Mutational analysis of a minibinder against a 4Fe4S-binding SPASM domain-containing protein

The target is a 4Fe4S-binding SPASM domain-containing protein from Pseudomonadota.

Target sequence: MTETVKDCHYPWTWMMVTADGAVKPCCFASGFLGNLHEASAEEIWNGAVAVELRRFIKEDRIHPVCAKAPCKYVQGMQAAMEELPTGIPVADTPEQFDEAWYLNAYPDVAKAVQSAAFASGWQHYCLHGRSETRRPRP

Starting binder sequence: DAEELAKLVIEFLAKLEPEDVEYIFFEFVGPGFPEGITKESLEKLKEKGDVTVQPGENFTTIFFHLKGKKKLLQ

Folding the sequences together gives this model.
């Protein structure tokens, strides 16, 4: 089983202080819990952001402070969501689909679109490519 | 400055009790050793548990394990 956000202990055992006094829950977090120039360490440790982060973790939810963190727990959330059946991203809307890339990546589809068998790579993707586990973008 | 920030952190660590936290890491990002981390400033922490300071090129880490000898579930 892949570790996910609920397995992180950092908000209960760690504080990181940057040179400007900003406090993070770990070295990977993108957001801050507070700043030592504005509040005491005790106030930050027990502050609203820290308490909310701990609650999100207990609920196995990614808090905004960790939203883009390259840590194993956030990566585990992404892997768990994609782990089965393929790990290949799925496009549900045209905005999630890269037409030019798709046709370049799949010459058989490009040929079929050129011969008017499909109106577009997107049409092929919706009718066949998704179920064939083709990638909708790079 | 780093000296003042380290003093504030150590004051907080000195207030912790075993029912609040068993152990805590505190990490200062940046080059150089925070001058507020002194033998004298750490003495109260050592009365309450084990303290280790790990200096590094880009980090300095304080590890404080309250009551030192207890091991809880891993």
């Amino acid at each position: 089983m892949t570790e996910t956000v609920k397995d992180c202990h950092y908000p209960w055992t760690w504080m990181m202080v940057t040179a400007d006094g900003a406090v993070k829950p770990c070295c990977f977090a993108s957001g801050f819990l507070g700043n030592l120039h504005e509040a005491s360490a005790e106030e930050i440790w027990n502050g609203a952001v820290a308490v909310e982060l701990r609650r999100f973790i207990k609920e196995d939810r990614i808090h905004p402070v960790c939203a883009k963190a390259p840590c194993k727990y956030v990566q585990g959330m992404q892997a768990a969501m994609e782990e089965l059946p393929t790990g290949i991203p799925v496009a549900d809307t045209p905005e999630q689909f890269d037409e030019a890339w798709y046709l370049n990546a799949y010459p058989d589809v490009a040929k079929a679109v050129q011969s008017a068998a499909f109106a577009s790579g997107w049409q092929h993707y919706c009718l066949h490519g998704r179920s064939e586990t083709r990638r909708p973008r790079p | 400055d780093a000296e003042e920030l380290a003093k504030l952190v150590i004051e907080f660590l000195a207030k912790l009790e075993p029912e609040d936290v068993e152990y805590i890491f505190f990490e200062f990002v940046g080059p150089g050793f925070p001058e507020g981390i002194t033998k004298e400033s750490l003495e109260k922490l050592k009365e309450k548990g084990d303290v280790t300071v790990q200096p590094g090129e880009n980090f300095t880490t304080i590890f404080f394990h309250l009551k030192g000898k207890k091991k809880l579930l891993q």

All structures and effects on binding described here come from computed models of the complex, not from measurements.

Introduced into the starting binder, V21Q and F26K are predicted to loosen binding. Binder V21 lies in a loop at the fringe of target W12, while F26, on the binder's first strand, rests against target M15 and V17. The variant cannot be placed reliably on the target, so its contacts are unknown. A charged lysine plausibly suits that nonpolar patch poorly, and the starting sequence remains the working design.

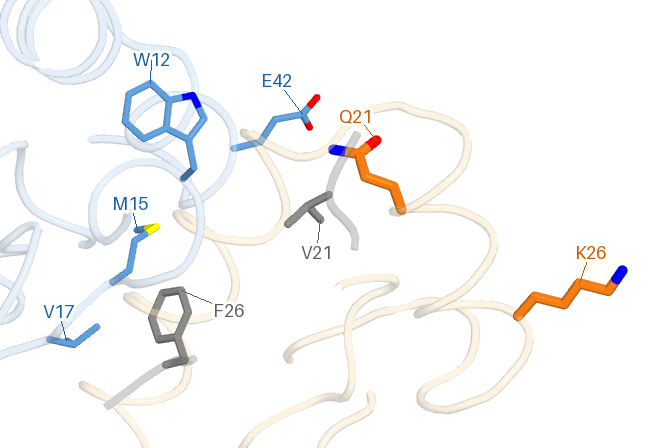
Binder mutations V21Q and F26K beside target W12, M15, V17 and E42, with old side chains in gray, new ones in orange and target residues in blue. Here and below, any dashes link polar atoms that lie close in one sampled model; only those that persist from model to model count as bonds in the text.

With F12I and F26K, the binder is expected to hold the target more loosely. F12, on the binder's first helix, lies against target A41, E42 and W45, and isoleucine offers less surface to cover them. No dependable pose emerges. The recurrence of F26K casts suspicion on the lysine without isolating it, and neither mutation is kept.

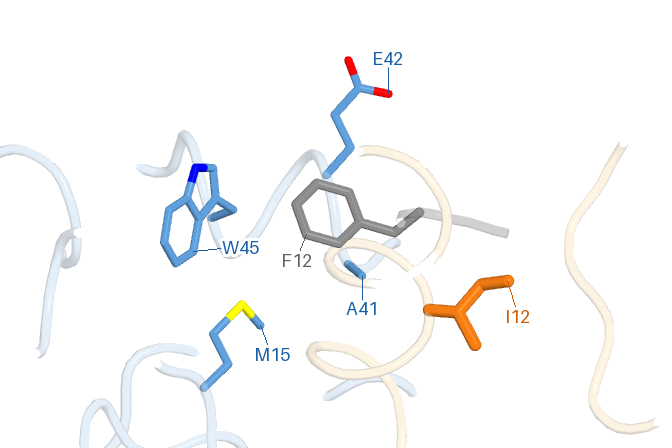
Binder mutation F12I with target M15, A41, E42 and W45.

The F12M and Y23W variant is a predicted regression from the working design. It replaces the rigid ring of binder F12 with a flexible chain and enlarges binder Y23, a first-strand residue lying against target T13. Either could disturb the fit, but the modelled complex is too uncertain to show which.

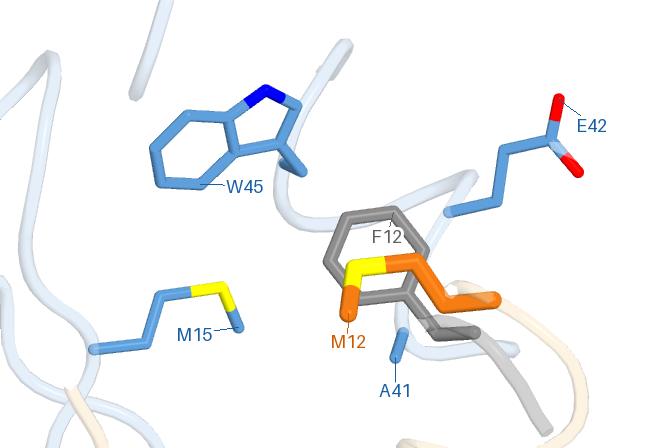
Binder mutation F12M with target M15, A41, E42 and W45.

The V29A and F59M variant appears, in the model, to bind more strongly than the working design. Binder V29, on the first strand, contacts target M16 and forms a backbone hydrogen bond with target V17. Alanine keeps that bond, adds another to the backbone of target A19, and contacts target T18 in place of M16. A smaller side chain may let the strands pair further along. Binder position 59, on the third strand, has no steady target contact before or after, although an indirect contribution is possible. Both mutations enter the working design.

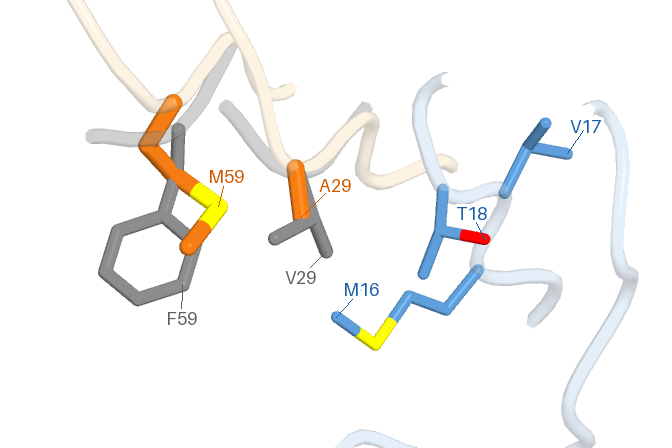
Binder mutations V29A and F59M, shown with target M16, V17 and T18.

Should F12Y and E27R be made, predicted recognition of the target deteriorates sharply. Binder F12 now contacts target M15 as well as A41, E42 and W45, and tyrosine would bring a hydroxyl into this largely nonpolar site. Binder E27 pairs its backbone with target M15 and V17 and lays its side chain along target W14 and M16, where arginine would add length and reverse the charge. The variant has no reliable pose to distinguish these effects and is dropped.

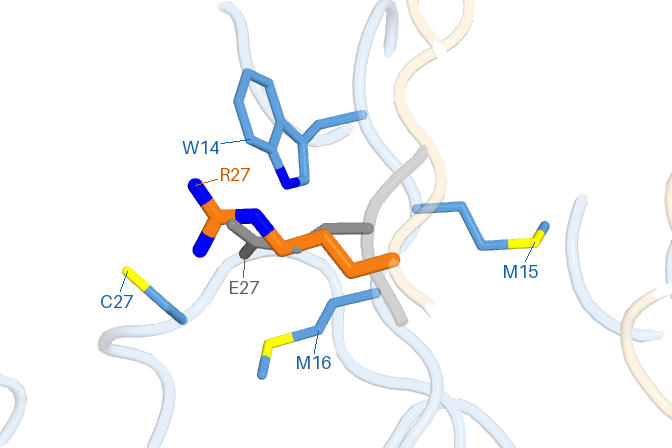
Binder mutation E27R with target W14, M15, M16 and C27.

Built into the working design, F26Y and E27L greatly weaken computed binding. Tyrosine adds a polar group near target M15 and V17, while leucine puts a branched hydrocarbon in place of the glutamate beside target W14 and M16. The new contacts cannot be assigned, but the result suggests that the middle of the binder's pairing strand is sensitive to side-chain chemistry.

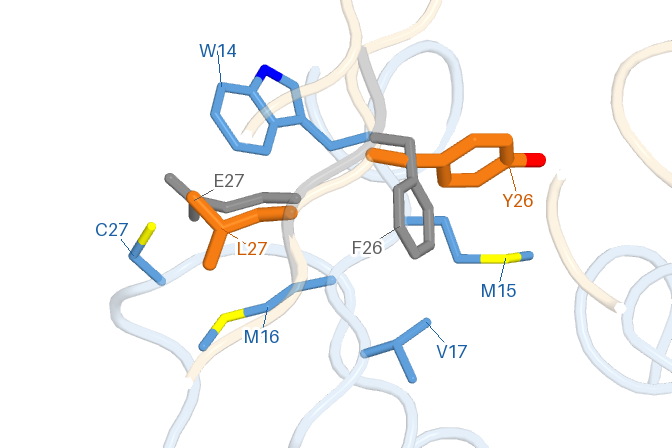
Binder mutations F26Y and E27L with target W14, M15, M16 and V17.

As for V21F with E27L, the binder is predicted to bind far more loosely. A bulky ring replaces the binder valine that grazes target W12, and the complex again lacks a trustworthy arrangement. Every replacement of binder E27 has accompanied a large loss, which points to a role for the glutamate, though each came with a second mutation.

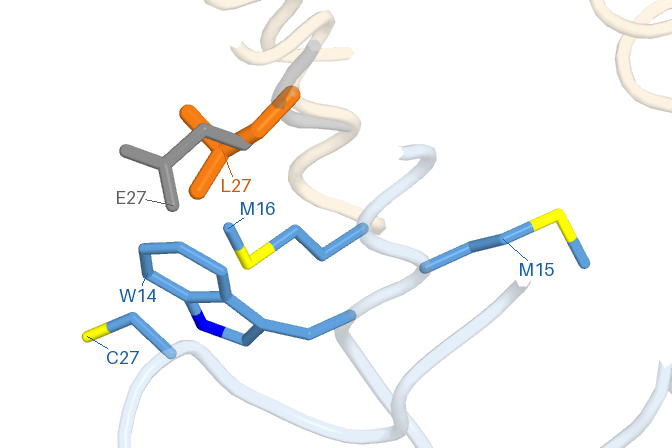
Binder mutation E27L with target W14, M15, M16 and C27.

The I24T and F28V variant is a large computed step back from the working design. On the binder's first strand, I24 contacts target W45, and F28 covers target V17, T18 and A19. Both replacements are smaller, and threonine is more polar. Lost nonpolar contact is a reasonable explanation, but there is no credible pose to confirm it.

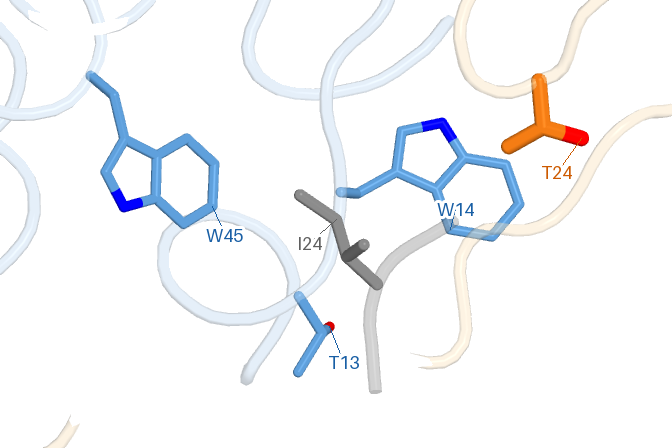
Binder mutation I24T with target T13, W14 and W45.

The models suggest that the V21Q and F26I variant binds far more strongly than the working design. Where valine only brushes target W12, binder Q21 forms hydrogen bonds to the backbone of that residue and to target W45, as its longer, amide-tipped side chain allows. Binder I26 keeps the contact with target M15 but gives up the one with V17. Elsewhere, binder E27 gains a hydrogen bond to target W14, and binder L5 and F33 both reach target A19.

The earlier pairing of V21Q with F26K lowers predicted binding, so the contrast suggests that binder position 26 needs a nonpolar side chain. The backgrounds differ, however, and neither mutation can take sole credit for this gain. Both are carried forward.

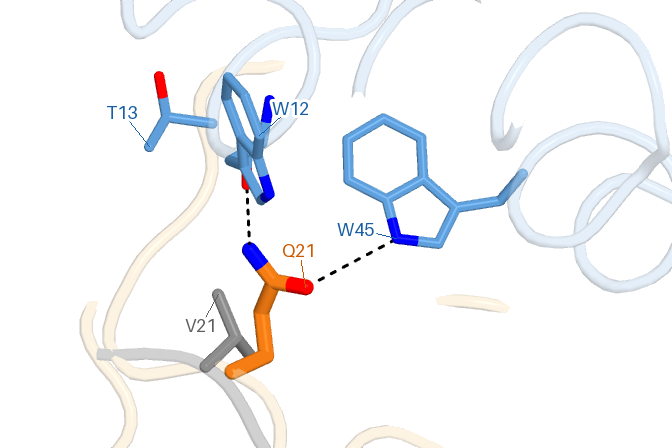
Binder mutation V21Q with target W12, T13 and W45.

If Y23N and I26L are introduced, recognition is expected to deteriorate severely. Asparagine removes the binder ring that lies against target T13, and leucine moves the branch point of the side chain facing target M15. The binder's placement becomes uncertain, leaving open whether the lost ring, the altered shape or both are responsible.

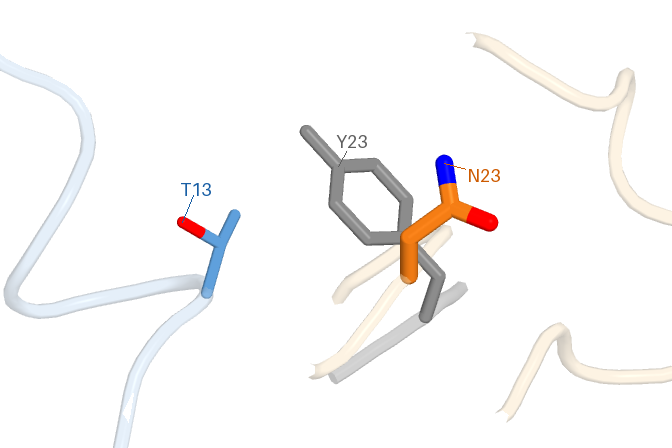
Binder mutation Y23N with target T13.

Engineered into the working design, F12V and Q21F loosen predicted binding substantially. Valine is probably too short to span target M15, A41, E42 and W45 as binder F12 does. A phenylalanine side chain also cannot make the hydrogen bonds that binder Q21 forms with target W12 and W45. No well-defined complex results, and both mutations are discarded.

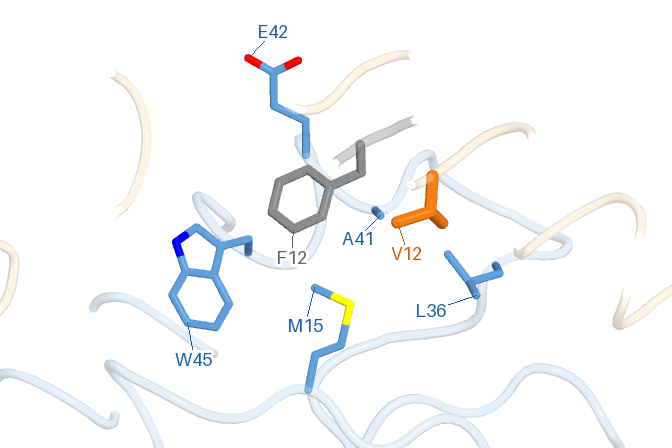
Binder mutation F12V with target M15, L36, A41, E42 and W45.

With D1S and I24K, the modelled binder holds the target much more loosely. Binder D1 has only a glancing contact with target H37, and serine has no steady one. Binder I24 sits against target W45, whereas lysine merely skims target W12, T13 and W45. The pose shifts, bringing binder V9 against target M15 but separating binder Y23 from target T13. The hydrogen bonds from binder Q21 to target W12 and from binder E27 to target W14 are also lost. A charge at a nonpolar contact seems the likelier cause of this spreading disruption.

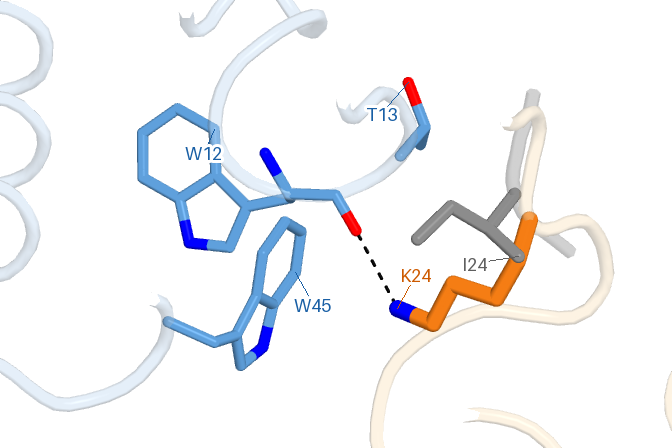
Binder mutation I24K with target W12, T13 and W45.

The D1N and F12L variant marks a steep predicted decline from the working design. Its contacts cannot be read reliably. Because binder D1 is peripheral, the more plausible cause is the loss of binder F12, whose flat ring may fit beside target W45 and M15 in a way that leucine, although hydrophobic, does not.

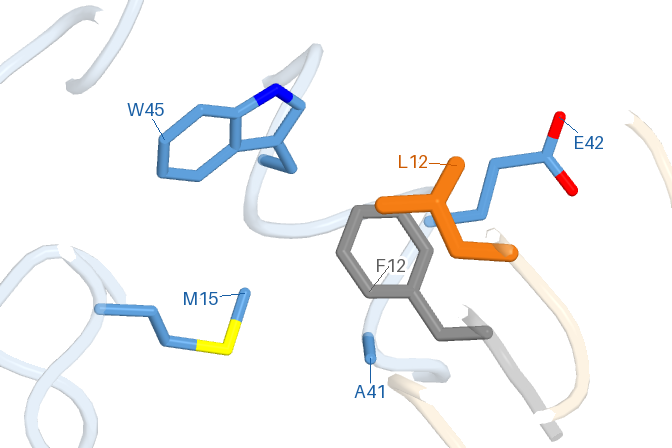
Binder mutation F12L with target M15, A41, E42 and W45.

By prediction, the A2L and T61I variant binds more strongly than the working design. Neither original binder residue has a steady target contact. L2, on the binder's first helix, now lightly touches target A19, and I61, on its third strand, settles against target W14, while binder F33 loses its contact with target A19. Exchanging threonine's hydroxyl for hydrocarbon probably suits the broad tryptophan ring, although the leucine may also contribute. Both mutations join the working design.

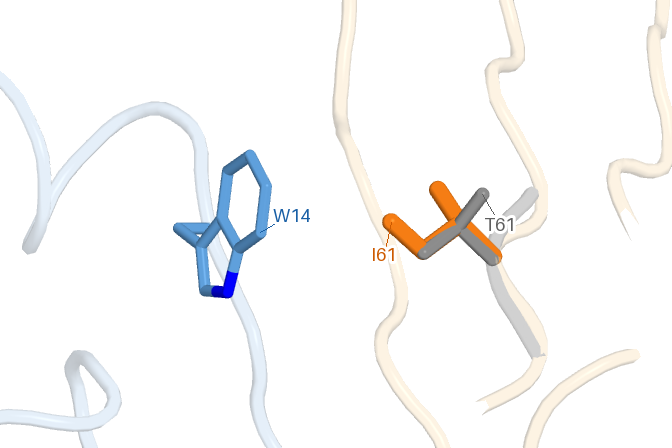
Binder mutation T61I with target W14.

Should L2F and V9R be made, computed recognition falls off sharply. V9, on the binder's first helix, sits just within reach of target M15, V17 and L36, a nonpolar cluster likely to accommodate a long, charged arginine poorly. Phenylalanine also adds bulk near target A19. Without a dependable pose, both explanations remain inferences.

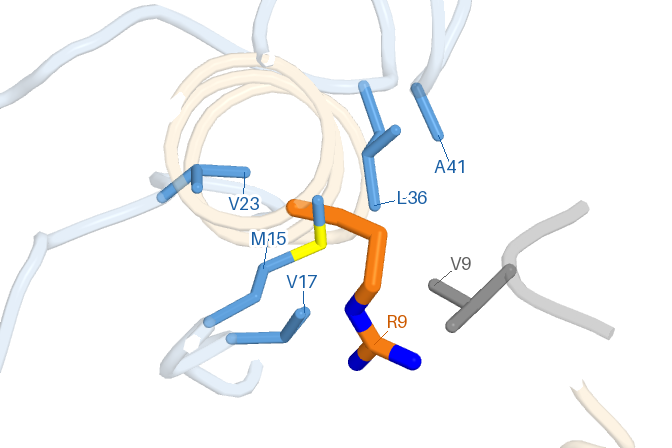
Binder mutation V9R with target M15, V17, V23, L36 and A41.

Added to the working design, E4R and N58H leave predicted binding about the same. Binder E4 has no steady target contact, and arginine at this helical position only grazes target L36 and H37. Binder loop position 58 makes no lasting contact in either form, and binder A29 loses its contact with target T18. These peripheral sites appear tolerant of the changes, but the variant is not adopted.

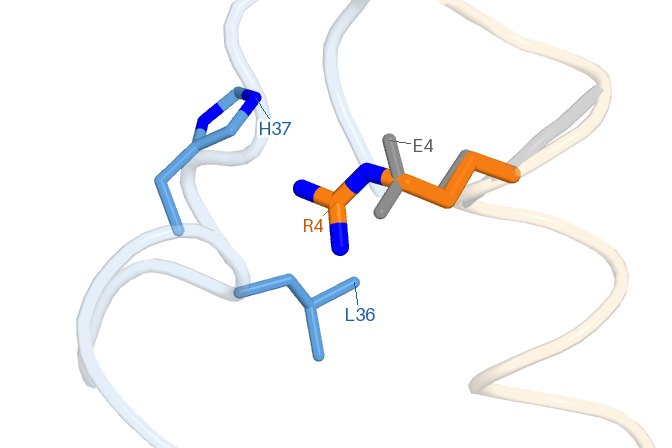
Binder mutation E4R with target L36 and H37.

In the case of F12V and F25N, binding is predicted to be looser. Binder V12 still contacts target A41 and E42 but no longer reaches target M15 or W45. Binder N25, like the phenylalanine it replaces, forms backbone hydrogen bonds with target T13 and M15 and lies against target W14, and binder L2 now rests against target A19. The lost contacts thus point to the shortened side chain at position 12, although F25N may share the cost. The working design is unchanged.

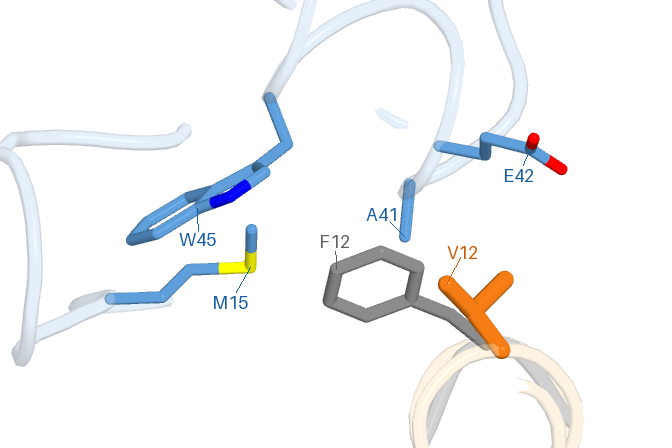
Binder mutation F12V with target M15, A41, E42 and W45.

The best design overall carries A2L, V21Q, F26I, V29A, F59M and T61I. It is predicted to bind far better than the starting binder, and its interface is modelled with confidence.

Final binder sequence: DLEELAKLVIEFLAKLEPEDQEYIFIEFAGPGFPEGITKESLEKLKEKGDVTVQPGENMTIIFFHLKGKKKLLQ

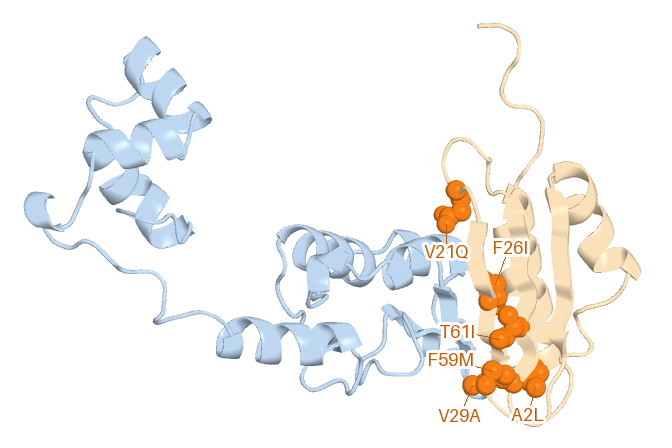
The whole final complex, with the target in pale blue, the binder in pale orange and side chains that differ from the start as orange spheres.

The predictions favor a binder whose first strand pairs with the backbone of target T13, M15 and V17 through binder positions 25, 27 and 29. Along that strand they favor tyrosine at 23 against target T13, isoleucines at 24 and 26 against target W45 and M15 respectively, phenylalanine at 28 against target V17, and a small residue at 29 beside target T18. Target W14 is met by nonpolar binder F25 and I61 and by a hydrogen bond from binder E27. In the preceding loop, a glutamine at 21 supplies a hydrogen bond to the backbone of target W12.

On the binder's first helix, the favored design places L5 against target V17, A19, G21 and L36, spreads F12 across target M15, A41, E42 and W45, and links K15 to target E42 by a salt bridge. The predictions argue against positive charges at binder positions 9, 24 and 26, against replacing F12 or E27, and against shrinking the aromatic residues at 23 and 28. Since every variant carries a pair of mutations, these preferences for individual positions are inferred from the contacts and from recurring patterns.